# Nanobody mutations against a Clostridium perfringens Mrr domain protein

The target is a type IV restriction endonuclease Mrr domain-containing protein from Clostridium perfringens.

Target sequence, possibly a single domain: MDDLDDRDFEIFCAEVFKKQGFKVFLTQETGDYGRDLIINDNIYVECKKFDENNSVGRPILQKLLGAMDMFNIEKGIVITTGKYSNTAKEAAKMSGKLILWDSKDLFKFLMADKKKAQKMIYR

Starting nanobody, numbered sequentially along the chain: QVQLVESGGGLVQAGDSLRLSCAASGRTFSTALTGWFRQALGKEREFVAVIFDIIRIMYYTDSVKGRFTISRDNAKNTVYLQMNSLKPEDTAVYYCARSTSGDILAFLAGLGIDYWGQGTQVTVSS

Co-folded model of the target and the binder:
């Protein structure tokens, strides 16, 4: 079919991280504590396939931060095909634990060499 | 089996526009890449454009940026290359290409391509 769904985006993100040399665990489609990928066993990723003008809000970040706190995870990444609200950006800045990516950021990561890709995650 | 059929090539004058079409039979895969390559007489086949539909990103070789636009009609399973402000150096056989691996770097190098179209000639006279 011609439509791509949320799971397709999660798989795409997983493949991008695998290509860059990261260990990737793709979680089950449902009920997995507000994270879609686990990178190198210690980074949680949430993937949100949104229409271009839709924004990821603070609640999505809070869900990921909650999962991170539950499992003592200090770094998380949110990746969206949409945008981020100002309140989401503020929450990420205050937390200091989240990297927020849109499609352009994900594409830069995809096209980077592996050393650059590591620095984008671990700087 | 996937088949790729290009159309829309022809002979035009410098500054003209053409739109190439690549009609595909078969399924869309989440990691699939579809794009365009070209081969001028006596030269190696080179990357022109690719579309990442899942993230709405289009990527182009430098010499065509701002002049060419790749797009997709999912209902028709067809990828287009709109070529504006054509130059004599754009003269080539244009090939549609599809890879199911999702390996972007291999794709840009013309490697790991699972399906090639037959090619359509574009000739731009001065």
């Amino acid at each position: 079919m011609d439509d791509l769904d949320d799971r397709d985006f999660e798989i795409f993100c997983a493949e991008v991280f695998k290509k860059q040399g990261f260990k990737v665990f793709l979680t089950q489609e449902t009920g997995d504590y507000g994270r879609d990928l686990i990178i190198n066993d210690n980074i949680y990723v949430e993937c949100k396939k949104f229409d271009e003008n839709n924004s990821v809000g603070r609640p999505i970040l809070q869900k990921l931060l909650g999962a991170m706190d539950m499992f003592n995870i200090e770094k998380g990444i949110v990746i969206t095909t949409g945008k981020y609200s100002n309140t989401a950006k503020e929450a990420a800045k205050m937390s200091g634990k989240l990297i927020l990516w849109d499609s352009k950021d994900l594409f830069k990561f995809l096209m980077a060499d592996k050393k650059k890709a590591q620095k984008m995650i671990y700087r | 089996q996937v088949q790729l059929v290009e159309s829309g090539g022809g002979l035009v004058q410098a500054g003209d526009s053409l739109r190439l079409s690549c009609a595909a039979s078969g399924r869309t895969f989440s990691t699939a890449l579809t794009g365009w390559f070209r081969q001028a007489l006596g030269k190696e086949r080179e990357f022109v454009a690719v579309i990442f539909d899942i993230i709405r990103i289009m990527y182009y070789t430098d010499s065509v940026k701002g002049r060419f636009t790749i797009s997709r009609d999912n209902a028709k399973n067809t990828v287009y290359l709109q070529m504006n402000s054509l130059k004599p150096e754009d003269t080539a056989v244009y090939y549609c290409a599809r890879s199911t691996s999702g390996d972007i770097l291999a794709f840009l190098a013309g490697l790991g391509i699972d399906y090639w179209g037959q090619g359509t000639q574009v000739t731009v006279s001065s």

All structures and binding effects described here are predicted by computation, not measured in a laboratory.

## F52->V

What happens when the binder's CDR2 trades a phenylalanine for valine? F52->V is predicted to bind more tightly and becomes the parent sequence. The ring rested on target F107, whereas valine only grazes F12 and F107. Meanwhile, binder D103 reaches target K19 and binder L105 reaches target M111, so the smaller residue may let CDR3 settle closer.

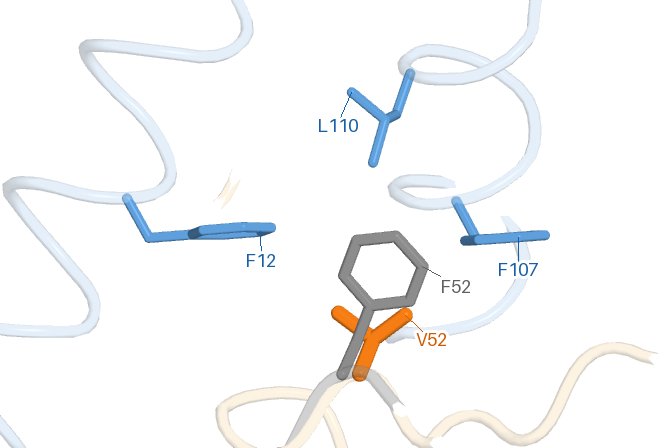
F52->V beside target F12, F107 and L110, with the old side chain gray, the new one orange and target residues blue. Only one of the repeated predictions is pictured each time, with dashes for its possible hydrogen bonds; only those that persist from model to model count as bonds in the text.

## I104->L

Does branching matter at this CDR3 position? I104->L makes no clear difference in the prediction and is set aside. Leucine keeps isoleucine's contacts with target L110 and M111 and adds F107, while binder D103 loses target K19. Either isomer seems to suit this hydrophobic patch.

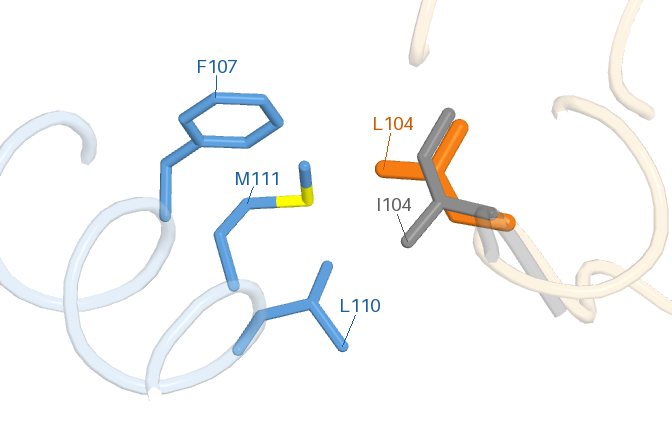
I104->L with target F107, L110 and M111.

## I57->V

What does trimming a carbon from this CDR2 residue do? I57->V performs about the same in silico, so isoleucine stays. Valine still lies against target S103 and F107 and gives up only K104, suggesting that this contact contributes little.

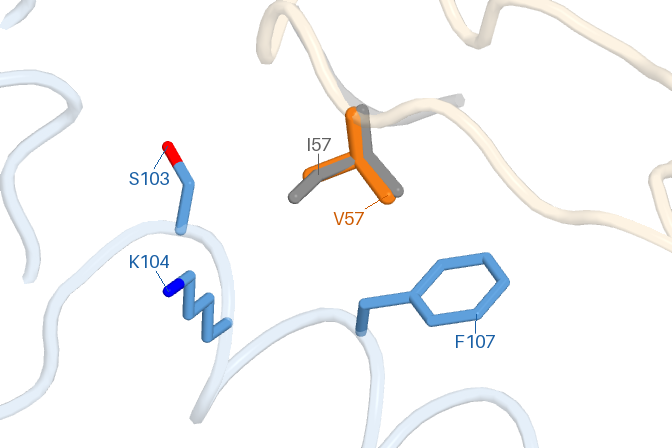
I57->V with target S103, K104 and F107.

## G102->V

How does a side chain fare in place of this CDR3 glycine? G102->V comes out ahead in the prediction and is carried forward. Glycine hardly reached target F12, but valine nestles against F12, E15, V16, K19 and L110, and binder I104 gains target F107. Valine probably fills a hollow between helices, lined by hydrophobic residues and the carbon stems of charged ones.

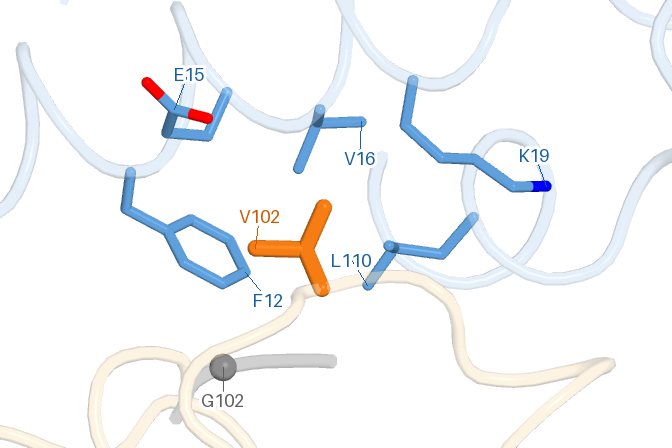
G102->V with target F12, E15, V16, K19 and L110.

## M58->P

What is the effect of proline here in CDR2? M58->P leaves predicted binding essentially unchanged and is not kept. Neither residue holds a lasting contact with the target, and proline's backbone restriction appears to be tolerated.

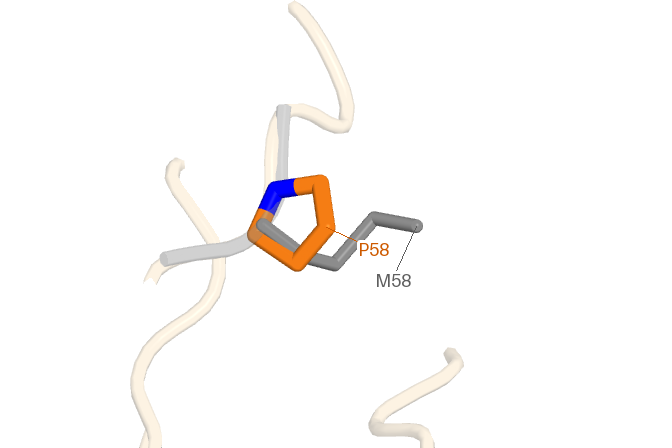
M58->P, with no target residue near enough to draw.

## V52->F and L108->N

What if phenylalanine returns to CDR2 while CDR3 gains an asparagine? The variant with V52->F and L108->N underperforms in silico and is dropped. The ring keeps valine's current partners, target F12 and F107, and adds L110, but asparagine loses leucine's hold on target M111. Other contacts shift, with binder Y59 also leaving M111. The result fits the earlier preference for valine, though the two mutations cannot be separated here.

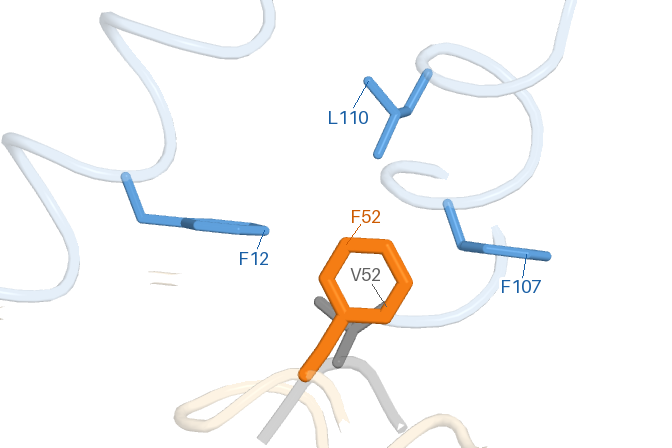
V52->F with target F12, F107 and L110.

## I55->Y

How does tyrosine compare with this CDR2 isoleucine? I55->Y is predicted to bind far more weakly and is rejected. Isoleucine presses on target F107 and makes a backbone hydrogen bond to target S103. With tyrosine, no reliable binding arrangement emerges, so its contacts cannot be read. A plausible inference is that the large, hydroxyl-bearing ring does not fit this site.

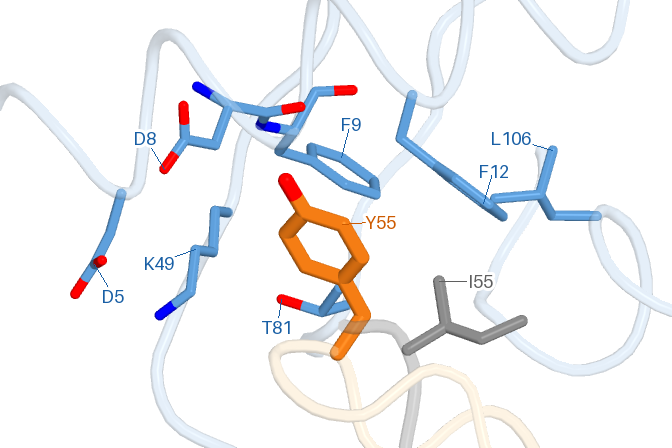
I55->Y amid target residues including F9, F12, K49 and L106.

## V102->A

What changes when this CDR3 valine becomes alanine? V102->A comes out behind in the prediction, so valine remains. Alanine retains target F12 but loses E15, V16, K19 and L110. Like glycine, it seems too small to fill the hollow.

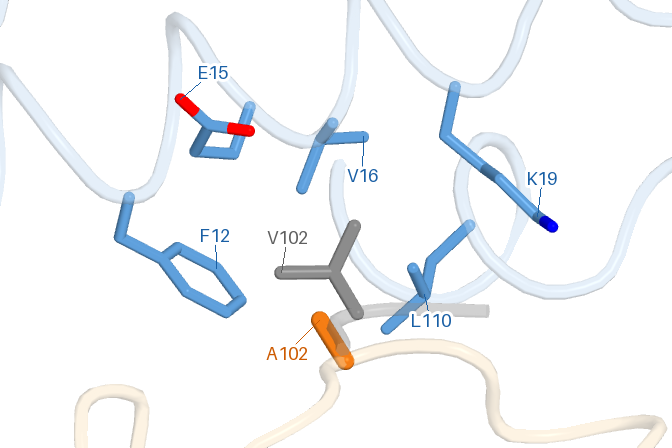
V102->A with target F12, E15, V16, K19 and L110.

## S30->R and A32->F

What do arginine and phenylalanine do together in CDR1? With S30->R and A32->F, the variant outperforms the parent sequence in silico and replaces it. Neither old residue had a persistent contact. Arginine now forms a salt bridge with target D8 and lies along L4 and I11, while phenylalanine covers target L4, I11 and F12. Binder R72 and R98 also gain salt bridges to target D2. Charge pairing and hydrophobic burial both suit this surface, but neither mutation can be credited alone.

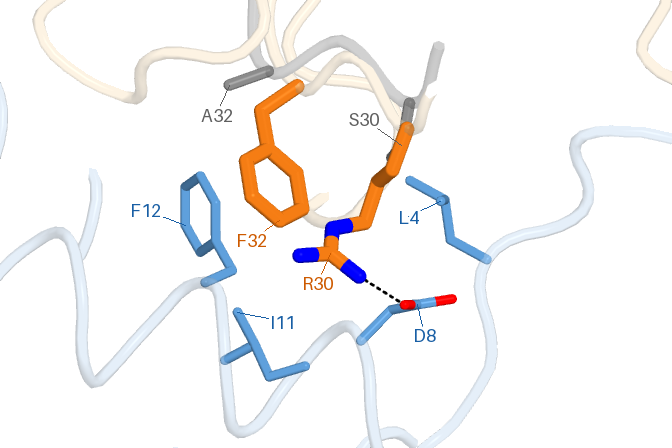
S30->R and A32->F with target L4, D8, I11 and F12.

## T28->N

Does the choice of polar residue matter at this CDR1 site? T28->N comes out level in the prediction, and threonine is retained. Its hydrogen bond to target D2 disappears, and asparagine finds no regular partner. That bond appears dispensable, perhaps because the binder's arginines also engage D2.

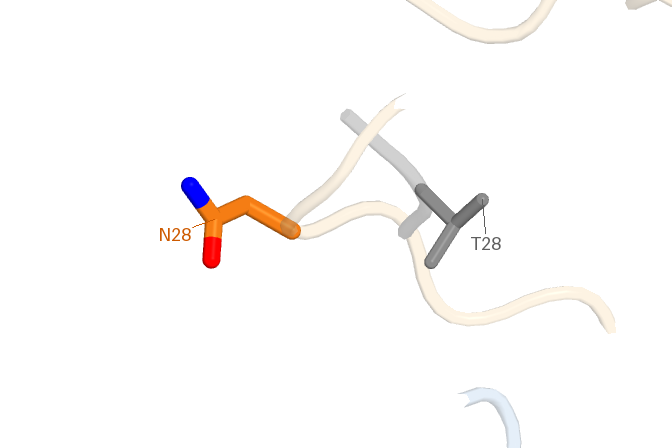
T28->N, with the old binder laid onto the new pose and no target residue close enough to draw.

## F32->L and D103->L

How does the binder respond to leucine in both CDR1 and CDR3? The variant with F32->L and D103->L falls far behind in the prediction and is discarded. L32 keeps target L4 but loses I11 and F12, while binder L103 touches target K19 as aspartate did. Binder R30 also loses target I11, and binder V102 loses target V16. Reduced hydrophobic coverage is a likely cause, though removing a negative charge beside a lysine could contribute.

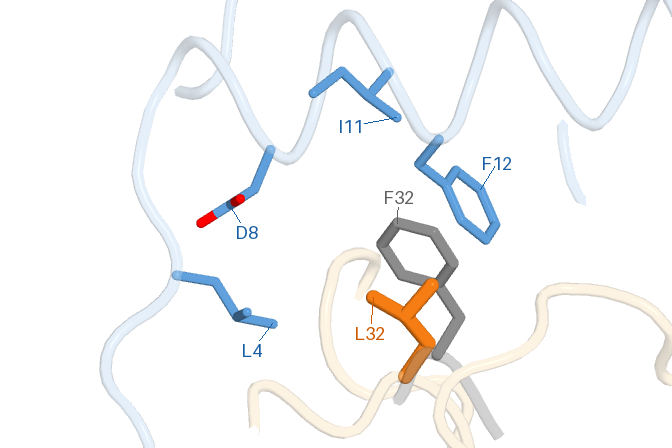
F32->L with target L4, D8, I11 and F12.

## F32->Y and I57->F

What follows from a hydroxyl on the CDR1 ring and a new ring in CDR2? Together, F32->Y and I57->F are predicted to bind more weakly, and neither is kept. Tyrosine holds target F12 but leaves L4 and I11. Binder F57 stays on target F107 and exchanges S103 for K104, and the salt bridge from binder R72 to target D2 disappears. The hydroxyl may suit the hydrophobic patch poorly, but the added bulk at 57 could equally be responsible.

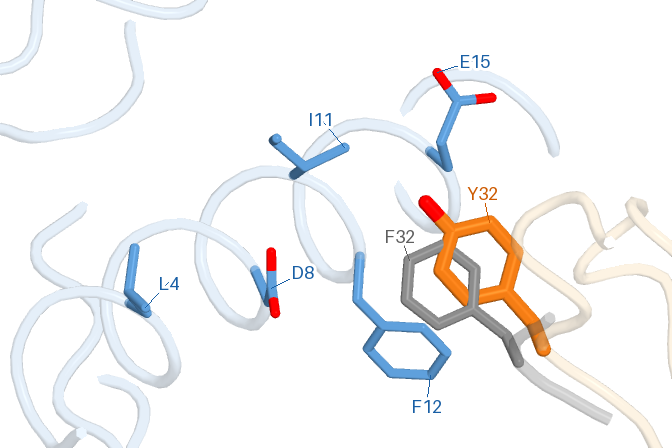
F32->Y with target L4, D8, I11, F12 and E15.

## L105->I

Does swapping this CDR3 leucine for its isomer matter? L105->I ties with the parent sequence in silico and is not adopted. Both side chains lean on target M111, a contact that seems insensitive to branching.

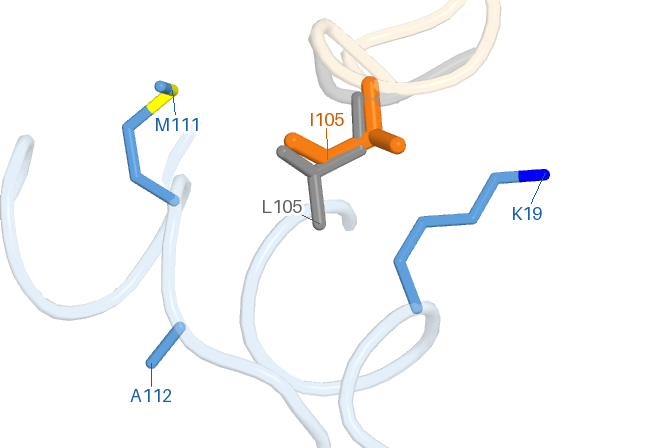
L105->I with target K19, M111 and A112.

## D53->E

What does lengthening this CDR2 acid do? With D53->E, predicted binding stays about the same, so aspartate remains. Aspartate has no stable target contact, and glutamate merely brushes target L4. The extra reach finds no complementary charge.

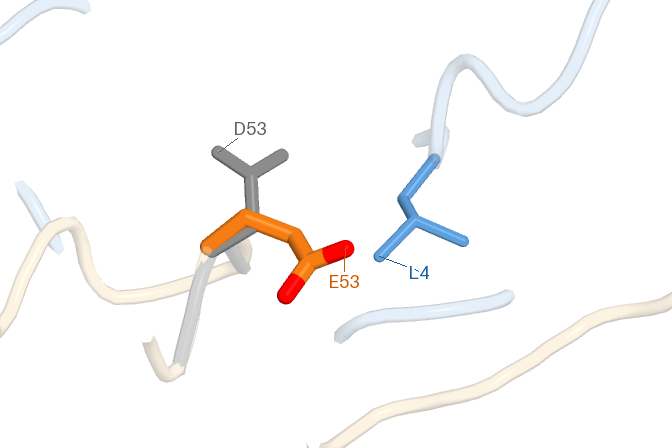
D53->E with target L4.

## L105->H

How does a polar ring fare at this CDR3 position? L105->H comes out roughly even in the prediction and is left out. Histidine preserves leucine's packing against target M111 and adds a hydrogen bond to its backbone, while binder R72 and R98 lose their salt bridges to target D2. These changes may offset each other, or each may matter little.

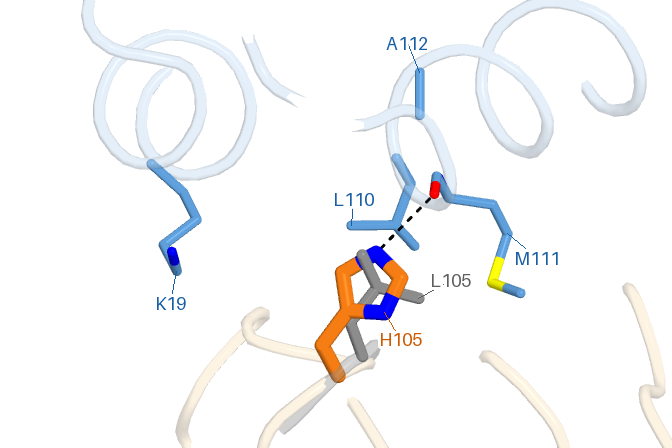
L105->H with target K19, L110, M111 and A112.

## L108->R

What does a positive charge do at this point in CDR3? L108->R performs much like the parent sequence in silico and is not carried forward. Leucine now only skims target M111, and arginine has no consistent contact. This tolerance hints that V52->F caused the earlier paired setback, although asparagine is never tested alone.

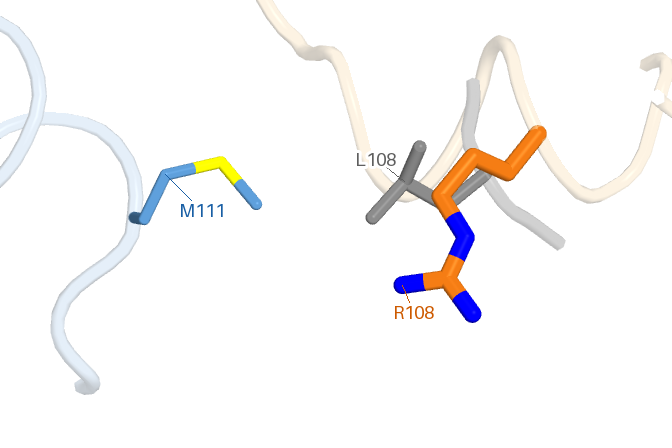
L108->R with target M111.

## I55->V

What happens when this CDR2 isoleucine is shortened? I55->V is predicted to bind more weakly, so isoleucine stays. Valine keeps target F12 but loses F9, F107 and the backbone hydrogen bond to S103. Taken with the tyrosine result, this suggests a closely fitted aromatic pocket that accepts neither a smaller residue nor a much larger one.

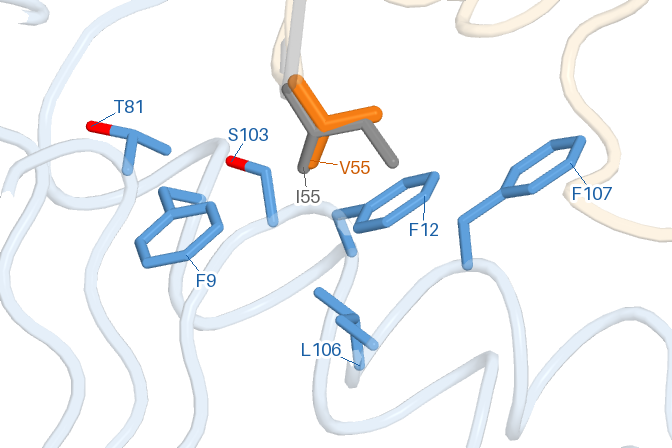
I55->V with target F9, F12, T81, S103, L106 and F107.

## The resulting design

The best design combines S30->R, A32->F, F52->V and G102->V. It comes out far ahead of the starting nanobody in the prediction, with a confidently modelled interface.

Its sequence is: QVQLVESGGGLVQAGDSLRLSCAASGRTFRTFLTGWFRQALGKEREFVAVIVDIIRIMYYTDSVKGRFTISRDNAKNTVYLQMNSLKPEDTAVYYCARSTSVDILAFLAGLGIDYWGQGTQVTVSS

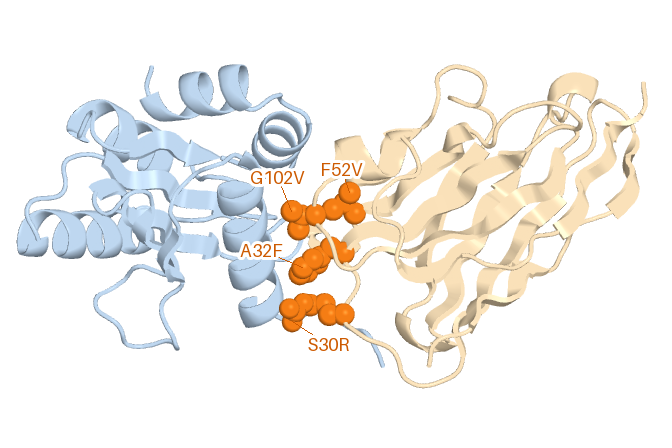
The final complex, with the target pale blue, the binder pale orange and side chains that differ from the start shown as orange spheres.

## What this target wants from a binder

The predictions favor well-fitted hydrophobic side chains on the helical surface around target F9, F12, F107 and L110. In the binder, that means isoleucine at 55, valine rather than phenylalanine at 52, and valine at 102 to reach toward target V16. In CDR1, they favor R30 and F32 as a pair, matching the charge of target D8 and covering L4, I11 and F12.

Binder I54, R56 and Y59 also carry the modelled interface, though none is varied. I54 lies on target L4, D8, F9, F12 and K49, R56 hydrogen-bonds to the backbone of target F50 and T81, and Y59 rests on target F107 and M111. Binder positions 57 and 104 accept similar aliphatic residues, while 28, 53, 58, 105 and 108 tolerate the single mutations tried without gaining from them.

The predictions argue against tyrosine or valine at binder position 55 and against glycine or alanine at 102. Replacing F32 with leucine or tyrosine also looks risky, although each is tested only alongside another mutation.